# Mutations in a nanobody directed at a Bacillota UPF0223 protein

The starting design is a 125-residue nanobody (VHH) modelled against a UPF0223 protein from Bacillota, where it covers the N-terminal loop and an adjoining helical surface.

Target sequence: MYDYPLDPSWSIDEITTVIALYNAVEKAYEGGIARHEFMNAYRAFTAIVDSQAMQKQLDRAFEKASSYSIYKVFKEAQKGVEWIQL

Starting design: DVQLVESGGGLVQPGGSLRLSCAASGRTSRILLSGWFRQAPGKAREFVVAILSGNVTLDAVSLEGRFTISRDNAKNTVYLQINSLRPEDTAVYYCASDYYFDPDIYSRPEGYAYWGQGTLVTVSS

Folding the sequences together gives this model.
Amino acid sequence: MYDYPLDPSWSIDEITTVIALYNAVEKAYEGGIARHEFMNAYRAFTAIVDSQAMQKQLDRAFEKASSYSIYKVFKEAQKGVEWIQL
Amino acid sequence: DVQLVESGGGLVQPGGSLRLSCAASGRTSRILLSGWFRQAPGKAREFVVAILSGNVTLDAVSLEGRFTISRDNAKNTVYLQINSLRPEDTAVYYCASDYYFDPDIYSRPEGYAYWGQGTLVTVSS
């Protein structure tokens, strides 16, 4: 088991949104994900975590726990690929 | 697939404390949601407490904070600490888990894909 980096001060809806991003990143590494599905989760995540410093902190914490990088999946999505597979 | 095994149940006196354990085996790395339910004789299965990913807890409001969940990732084990035990706490306690979290049903049995067989806690004077 590994822990998702979650802030206990977030509402349950905010936590659910952040978990959806972590699940999208896991899909990208483990079997692939449609670009639009990842980008929807990513945009919802950045609406909650609107500080780039905090986004980087969570990315580093998630990568330490899971071995998966949010940033790398986002960079793949920015290339315009329709199916993201790392 | 996840297999869950509860342990630590037994006979305790009112006012006492007990720690239940839930050992997970199988594909445990992605377990996101872990929870405890209980079922007293003749009653429906009742939500007690859940934990998301080690740090976020979701308590049943009616239980007044007497029940504390924790998670040990290295041991693939979830714990339930029960304090200030009352006769009304007598029940079979079930561990449950899921790879997913649904904020609308996490307090219901339908929110959990994997279940243990239960461990009996009896509180008697």

All structures and outcomes here are computed; no binder was made or tested. Residues are numbered sequentially along each chain, not by an antibody scheme.

In the binder's CDR1, R30 forms salt bridges with target E26 and E30, I31 rests on target M1, and L32 lies against target Y4 and I19. In CDR2, S53 hydrogen-bonds to the backbone of target Y4, while L52, V56 and L58 meet a hydrophobic patch made of target L6, I12, I15 and I19. CDR3 places F101 on target I12 and P103 on target T16. Framework residues R71, N73 and N76 hold the target's first three residues.

Each step mutates the running best, initially this design, and is compared with it.

## Step 1: G54R

Binder G54, in CDR2, only grazes target D3. Arginine here is predicted to strengthen binding, and G54R is carried forward.

R54 also makes only slight contact with D3, while binder S53 loses its contacts with target Y4 and binder V56 leaves target I15. A positive charge near the aspartate may help, but the contacts do not explain the gain.

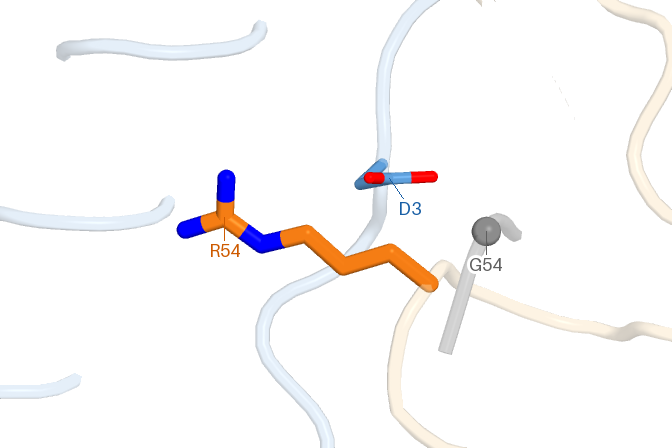
G54R beside target D3, with the old side chain in gray, the new one in orange and the target in blue. In every panel, a dashed line is a polar contact in that particular model; a bond that most other predictions lack is treated as absent in the text.

## Step 2: L52V, L58Y and Y100K

In CDR2, L52 rests on target I19 and L58 now just brushes target I12; Y100 in CDR3 has no steady partner on the target. The modelled interface improves, and all three mutations join the running best.

Y58 packs against target I12, V52 lightly touches target L6 and I19, and K100 makes no lasting contact. Binder S29 and S53 gain hydrogen bonds to the backbone of target Y2 and Y4, respectively, and binder R54 replaces S53 against target D3. The broad tyrosine ring plausibly covers I12 better, although this step cannot separate the mutations.

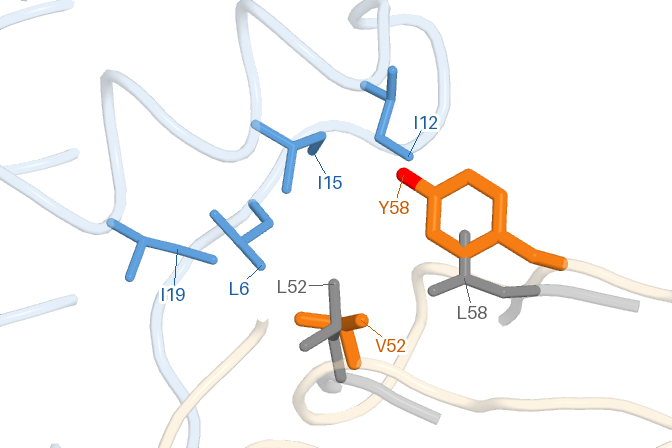
L52V and L58Y with target L6, I12, I15 and I19.

## Step 3: I31V, V52Y and S53F

Binder I31 contacts target M1, V52 skims target L6 and I19, and S53 bonds to the backbone of target Y4. Computed binding goes down sharply, and the running best stays.

The variant has no reliable pose. Phenylalanine lacks the serine hydroxyl, and two adjacent rings may crowd the target loop, but no single cause is isolated.

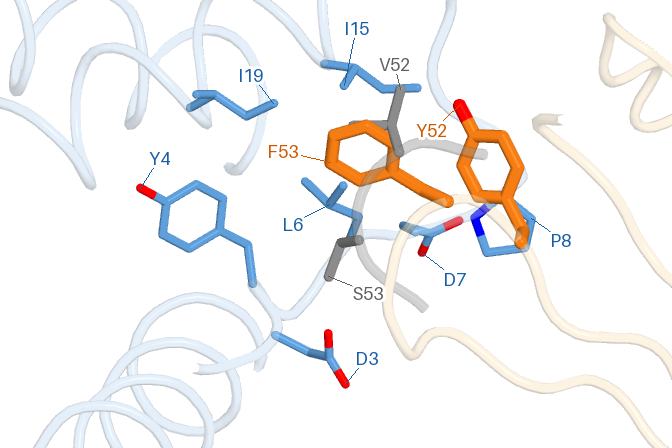
S53F and V52Y near target Y4, L6, I15 and I19.

## Step 4: I31Y, Y58M and P103T

Binder I31 sits on target M1, Y58 on target I12, and P103 on target I12 and T16. This combination comes out far behind in the prediction and is dropped.

Its placement on the target is uncertain. Reshaping the packing at both the N-terminus and the helix may leave too little to anchor it.

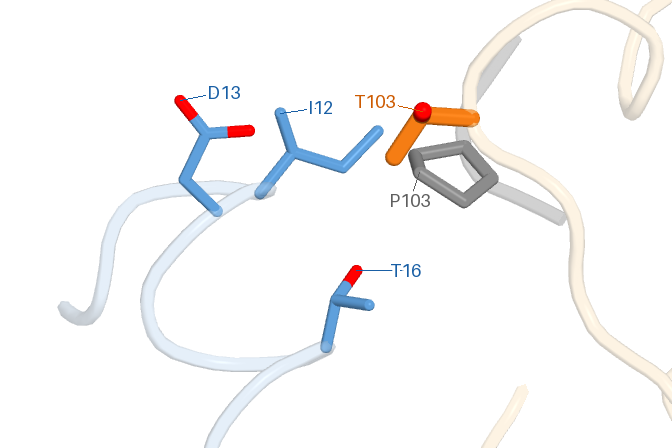
P103T, overlaid on the earlier pose, with target I12, D13 and T16.

## Step 5: Y106F

Y106, in the binder's CDR3, lies against target I12. Removing its hydroxyl leaves computed binding about the same, so the running best keeps tyrosine.

F106 contacts I12 too, suggesting that the ring is what this contact needs.

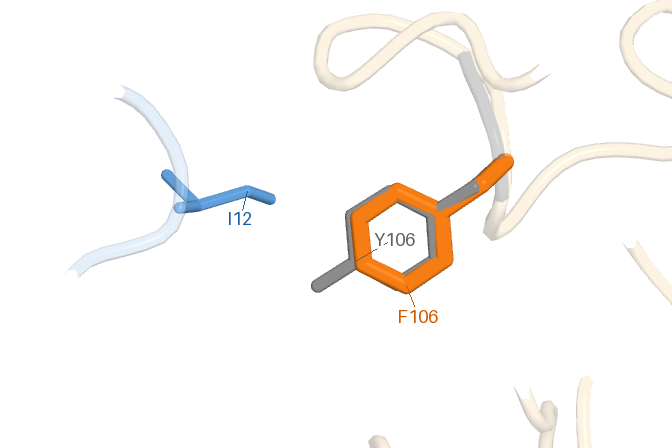
Y106F beside target I12.

## Step 6: Y58L

Binder Y58, which covers target I12, returns to the original leucine. The reversion is predicted to weaken binding greatly and is not kept.

L58 still reaches I12, but binder F101 loses contact with target I15. This single mutation shows that the prediction favors tyrosine here, perhaps because its ring offers more surface and supports the neighboring CDR3 packing.

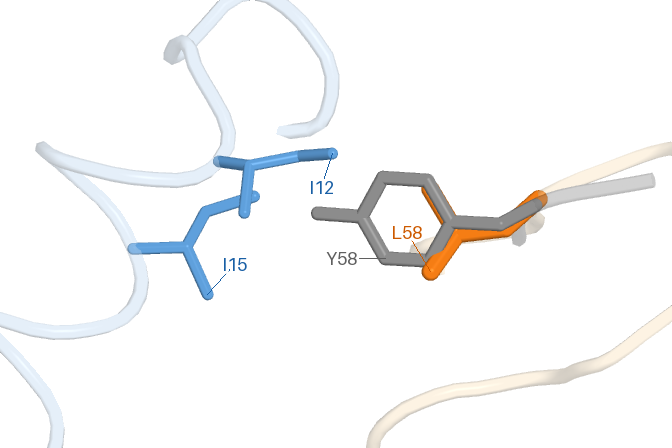
Y58L with target I12 and I15.

## Step 7: L32D and F101G

Binder L32 meets target Y4 and I19, while F101 spans target I12, I15 and I19. The pair underperforms severely in silico and is discarded.

No dependable pose emerges. Both changes probably suit this hydrophobic surface poorly: aspartate is costly to bury, and glycine offers no side chain in place of the ring.

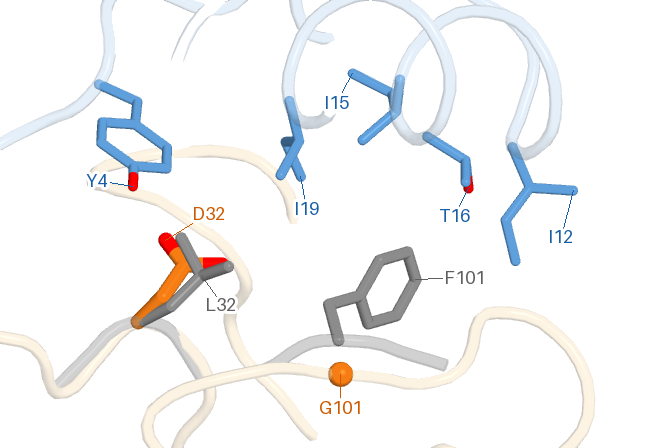
F101G and L32D, overlaid on the earlier pose, with target Y4, I12, I15 and I19.

## Step 8: R54T and N55G

In the running best, R54 packs against target D3 and forms a salt bridge with it. Binder N55 bonds to the backbone of target L6 and touches target P8. The modelled interface deteriorates badly, and neither mutation is retained.

The variant cannot be placed with confidence. Loss of the charge, loss of the amide and a more flexible CDR2 could each contribute.

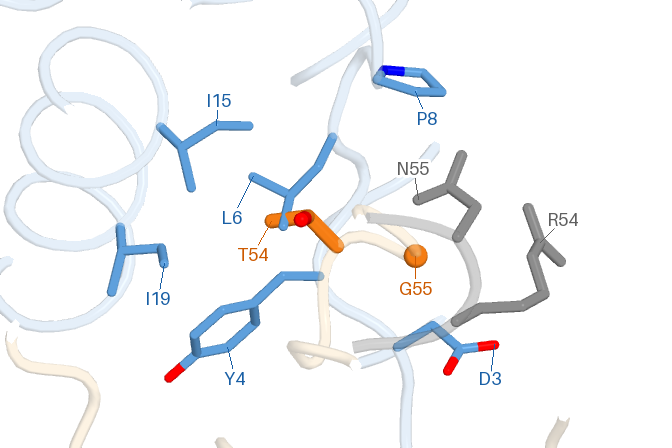
R54T and N55G, overlaid on the earlier pose, with target D3, L6 and P8.

## Step 9: S29E, R54K and V56A

Binder S29 shares a backbone hydrogen bond with target Y2, R54 pairs with target D3, and V56 nestles among target L6, P8 and I15. Computed binding falls steeply, leaving the running best unchanged.

The pose is too uncertain to assign contacts. Lysine keeps the charge but not arginine's geometry, alanine fills less space, and glutamate adds negative charge near an acidic target; any of these may matter.

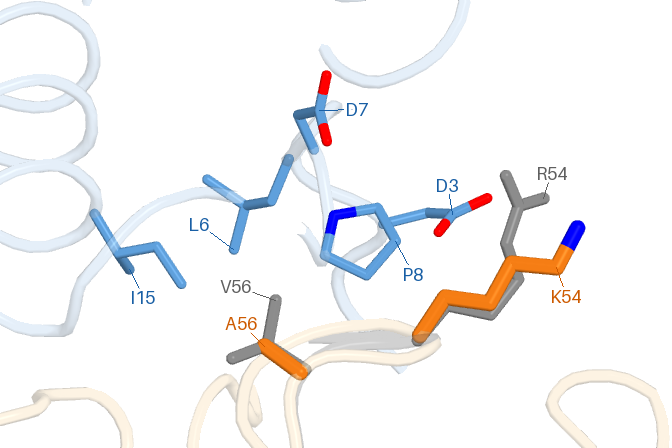
V56A and R54K with target D3, L6, P8 and I15.

## Step 10: Y106F and S107N

In CDR3, Y106 leans on target I12, and S107 makes no persistent target contact. Together the mutations outperform the running best in silico, and both are carried forward.

F106 stays on I12, N107 finds no steady partner, and binder F101 loses target I15. Since Y106F alone is neutral, the gain appears to require N107, by itself or with F106. The contacts do not explain why.

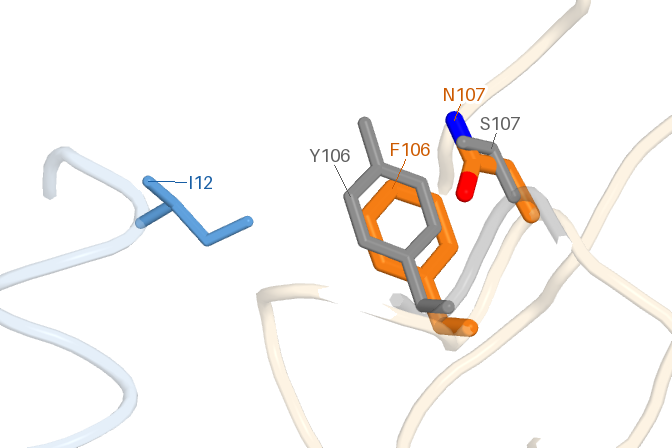
Y106F and S107N with target I12.

## Step 11: T28I, V52W and R54N

Binder T28 grazes target M1 and Y2, V52 brushes target L6 and I19, and R54 holds the salt bridge to target D3. In the prediction this variant comes out far behind, and it is set aside.

It adopts no well-defined pose. Tryptophan may be too bulky at position 52, as tyrosine may be in step 3, and asparagine cannot supply the charge for D3.

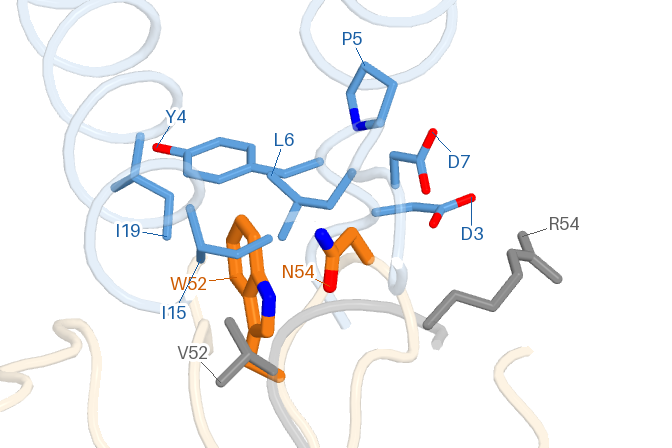
R54N and V52W, overlaid on the earlier pose, with target D3, L6 and I19.

## Step 12: S53G, T57V and F106L

Binder S53 bonds to the backbone of target Y4 and fits against target Y4 and L6. Binder T57 has no stable contact, and F106 lies on target I12. The mutations are predicted to weaken binding substantially and are rejected.

G53 only skims target Y2 and L6, and L106 scarcely reaches I12. Among other rearrangements, binder N55 loses its bond to target L6 and binder L32 shifts from target Y4 to Y2. A looser hold on the target backbone and thinner cover of I12 are plausible causes.

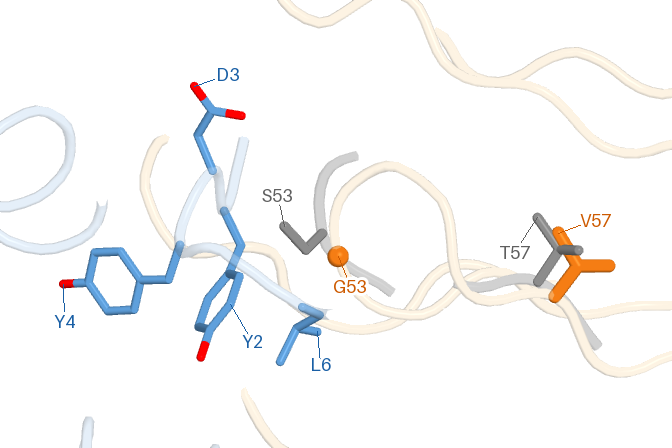
S53G and T57V with target Y2, D3, Y4 and L6.

## Step 13: Y58I

The ring of binder Y58, on target I12, gives way to a branched aliphatic side chain. Computed binding goes down by a wide margin, so tyrosine stays.

I58 still contacts I12, but binder P103 no longer does; binder N73 gains a bond to the backbone of target M1. As with leucine, hydrophobicity alone seems insufficient, and CDR3 again loses a contact with the helix.

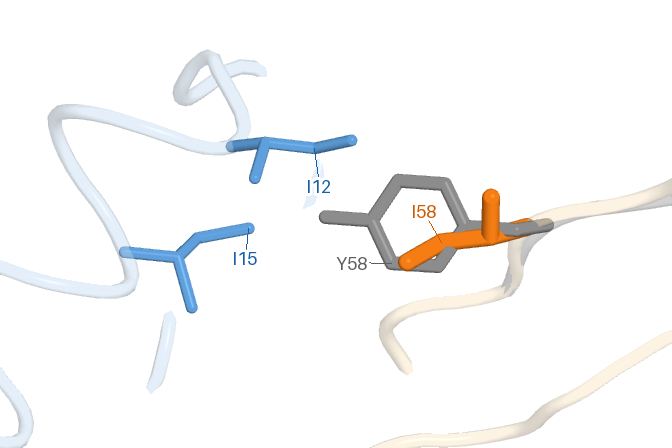
Y58I with target I12 and I15.

## Step 14: L32I

Binder L32, which bridges target Y4 and I19, becomes its isomer. The modelled interface deteriorates markedly, and leucine is retained.

I32 keeps Y4 but misses I19. Binder I31 loses a backbone bond with target Y2 and binder S53 its packing on target Y4 and L6, despite new contacts elsewhere with target M1 and I15. Branching nearer the backbone probably spoils the fit between the target's loop and helix.

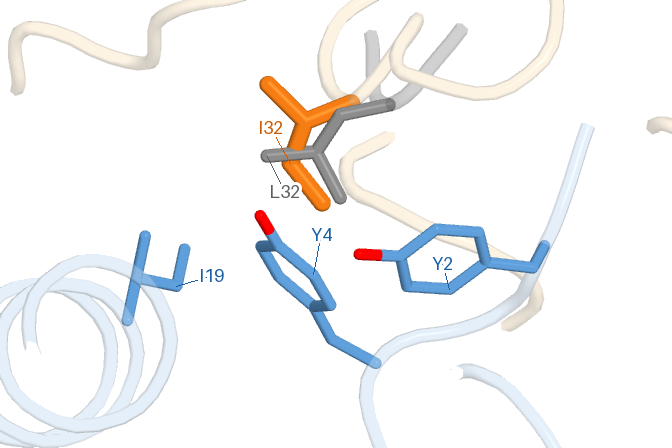
L32I with target Y2, Y4 and I19.

## Step 15: S53N, R54K and V56A

Along CDR2, S53 engages target Y4 and L6, R54 target D3, and V56 target L6, P8 and I15. The variant heavily underperforms the running best in silico and is not adopted.

No trustworthy pose results. R54K and V56A also occur together in step 9, which casts suspicion on them, although neither is tested alone.

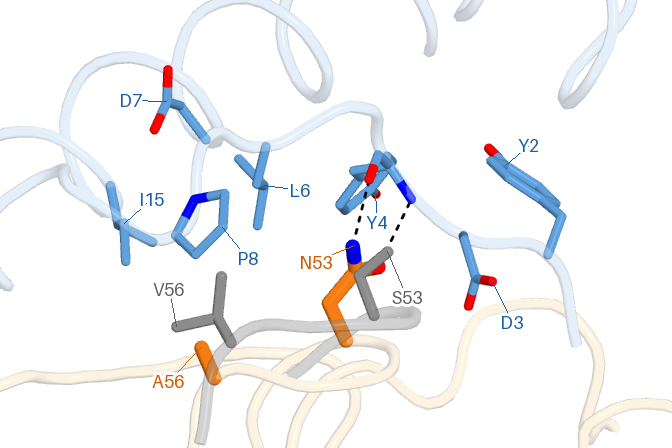
S53N and V56A with target Y4, L6, P8 and I15.

## Step 16: S53G, R54K and Y58L

Binder S53 bonds to the backbone of target Y4, R54 pairs with target D3, and Y58 covers target I12. Predicted binding weakens greatly, and the running best stands.

G53 and K54 make only glancing contacts with the target loop, without the hydrogen bond or salt bridge, while L58 remains on I12. Binder N55, V56 and P103 lose contacts with target L6, P8 and I12, respectively, though binder N73 gains target M1. Y58L is costly alone in step 6, so the share of the other two is unclear.

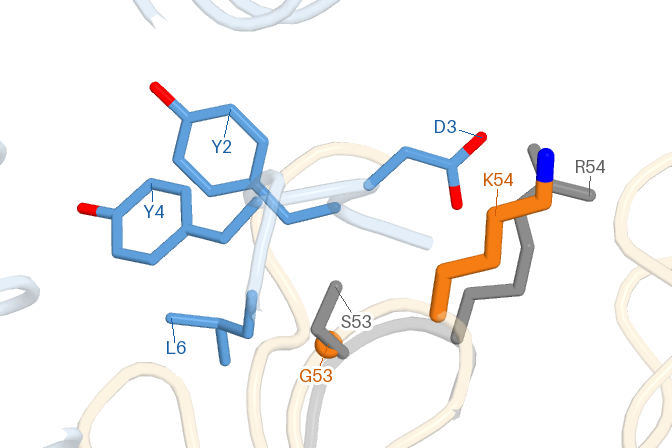
S53G and R54K with target Y2, D3, Y4 and L6.

## Step 17: I31L, F101K and F106Q

Binder I31 rests on target M1 and shares a backbone bond with target Y2. In CDR3, F101 covers target I12 and I19, and F106 adjoins I12. Computed binding drops far below that of the running best, and the mutations are discarded.

The binder's position is unresolved. Replacing two rings with charged or polar side chains probably leaves the target's isoleucines poorly covered, though I31L may also contribute.

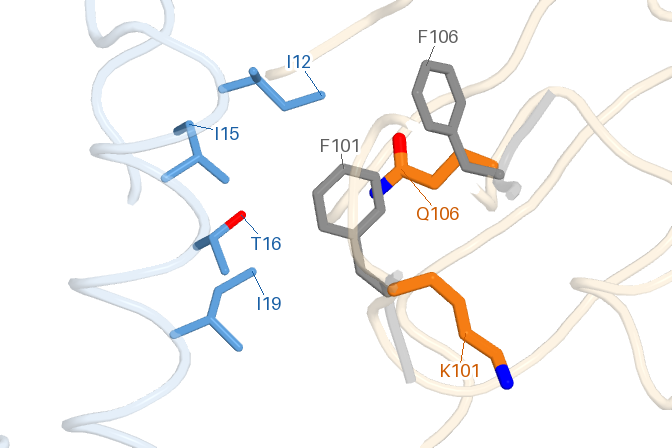
F101K and F106Q, overlaid on the earlier pose, with target I12, I15, T16 and I19.

## The final design and what the predictions favor

The overall best is the design from step 10, carrying L52V, G54R, L58Y, Y100K, Y106F and S107N. It comes out far ahead of the starting design in the prediction, with a confidently modelled interface.

Final design: DVQLVESGGGLVQPGGSLRLSCAASGRTSRILLSGWFRQAPGKAREFVVAIVSRNVTYDAVSLEGRFTISRDNAKNTVYLQINSLRPEDTAVYYCASDYKFDPDIFNRPEGYAYWGQGTLVTVSS

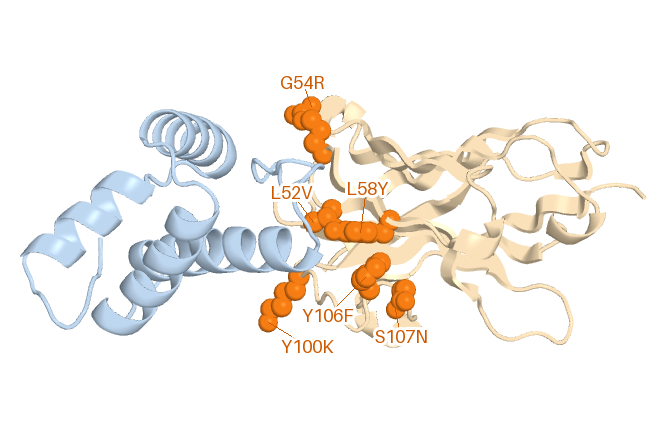
The final complex, with the target in pale blue, the binder in pale orange and the side chains that differ from the start as orange spheres.

Along the target's N-terminal loop, the predictions favor hydrogen bonds to the backbone, supported by close packing. Binder S29, I31 and R71 bond to target Y2, while I31, R71 and V78 surround target M1. Small polar side chains at binder positions 53 and 55 bond to target Y4 and L6, and arginine at 54 complements target D3.

Toward the helix, they favor hydrophobic side chains of particular shapes. The clearest cases are binder L32, which spans target Y4 and I19, and binder Y58 on target I12. Binder F101, P103 and either phenylalanine or tyrosine at 106 complete the cover of I12, while V56 fits among target L6, P8 and I15.

The predictions argue directly against isoleucine at binder position 32 and against leucine or isoleucine at 58. With less certainty, because the mutations come in groups, they also disfavor bulky rings at 52 and 53, replacing S53 or R54, trimming N55 or V56, and putting charged or polar side chains at 32, 101 or 106, opposite the target's isoleucines.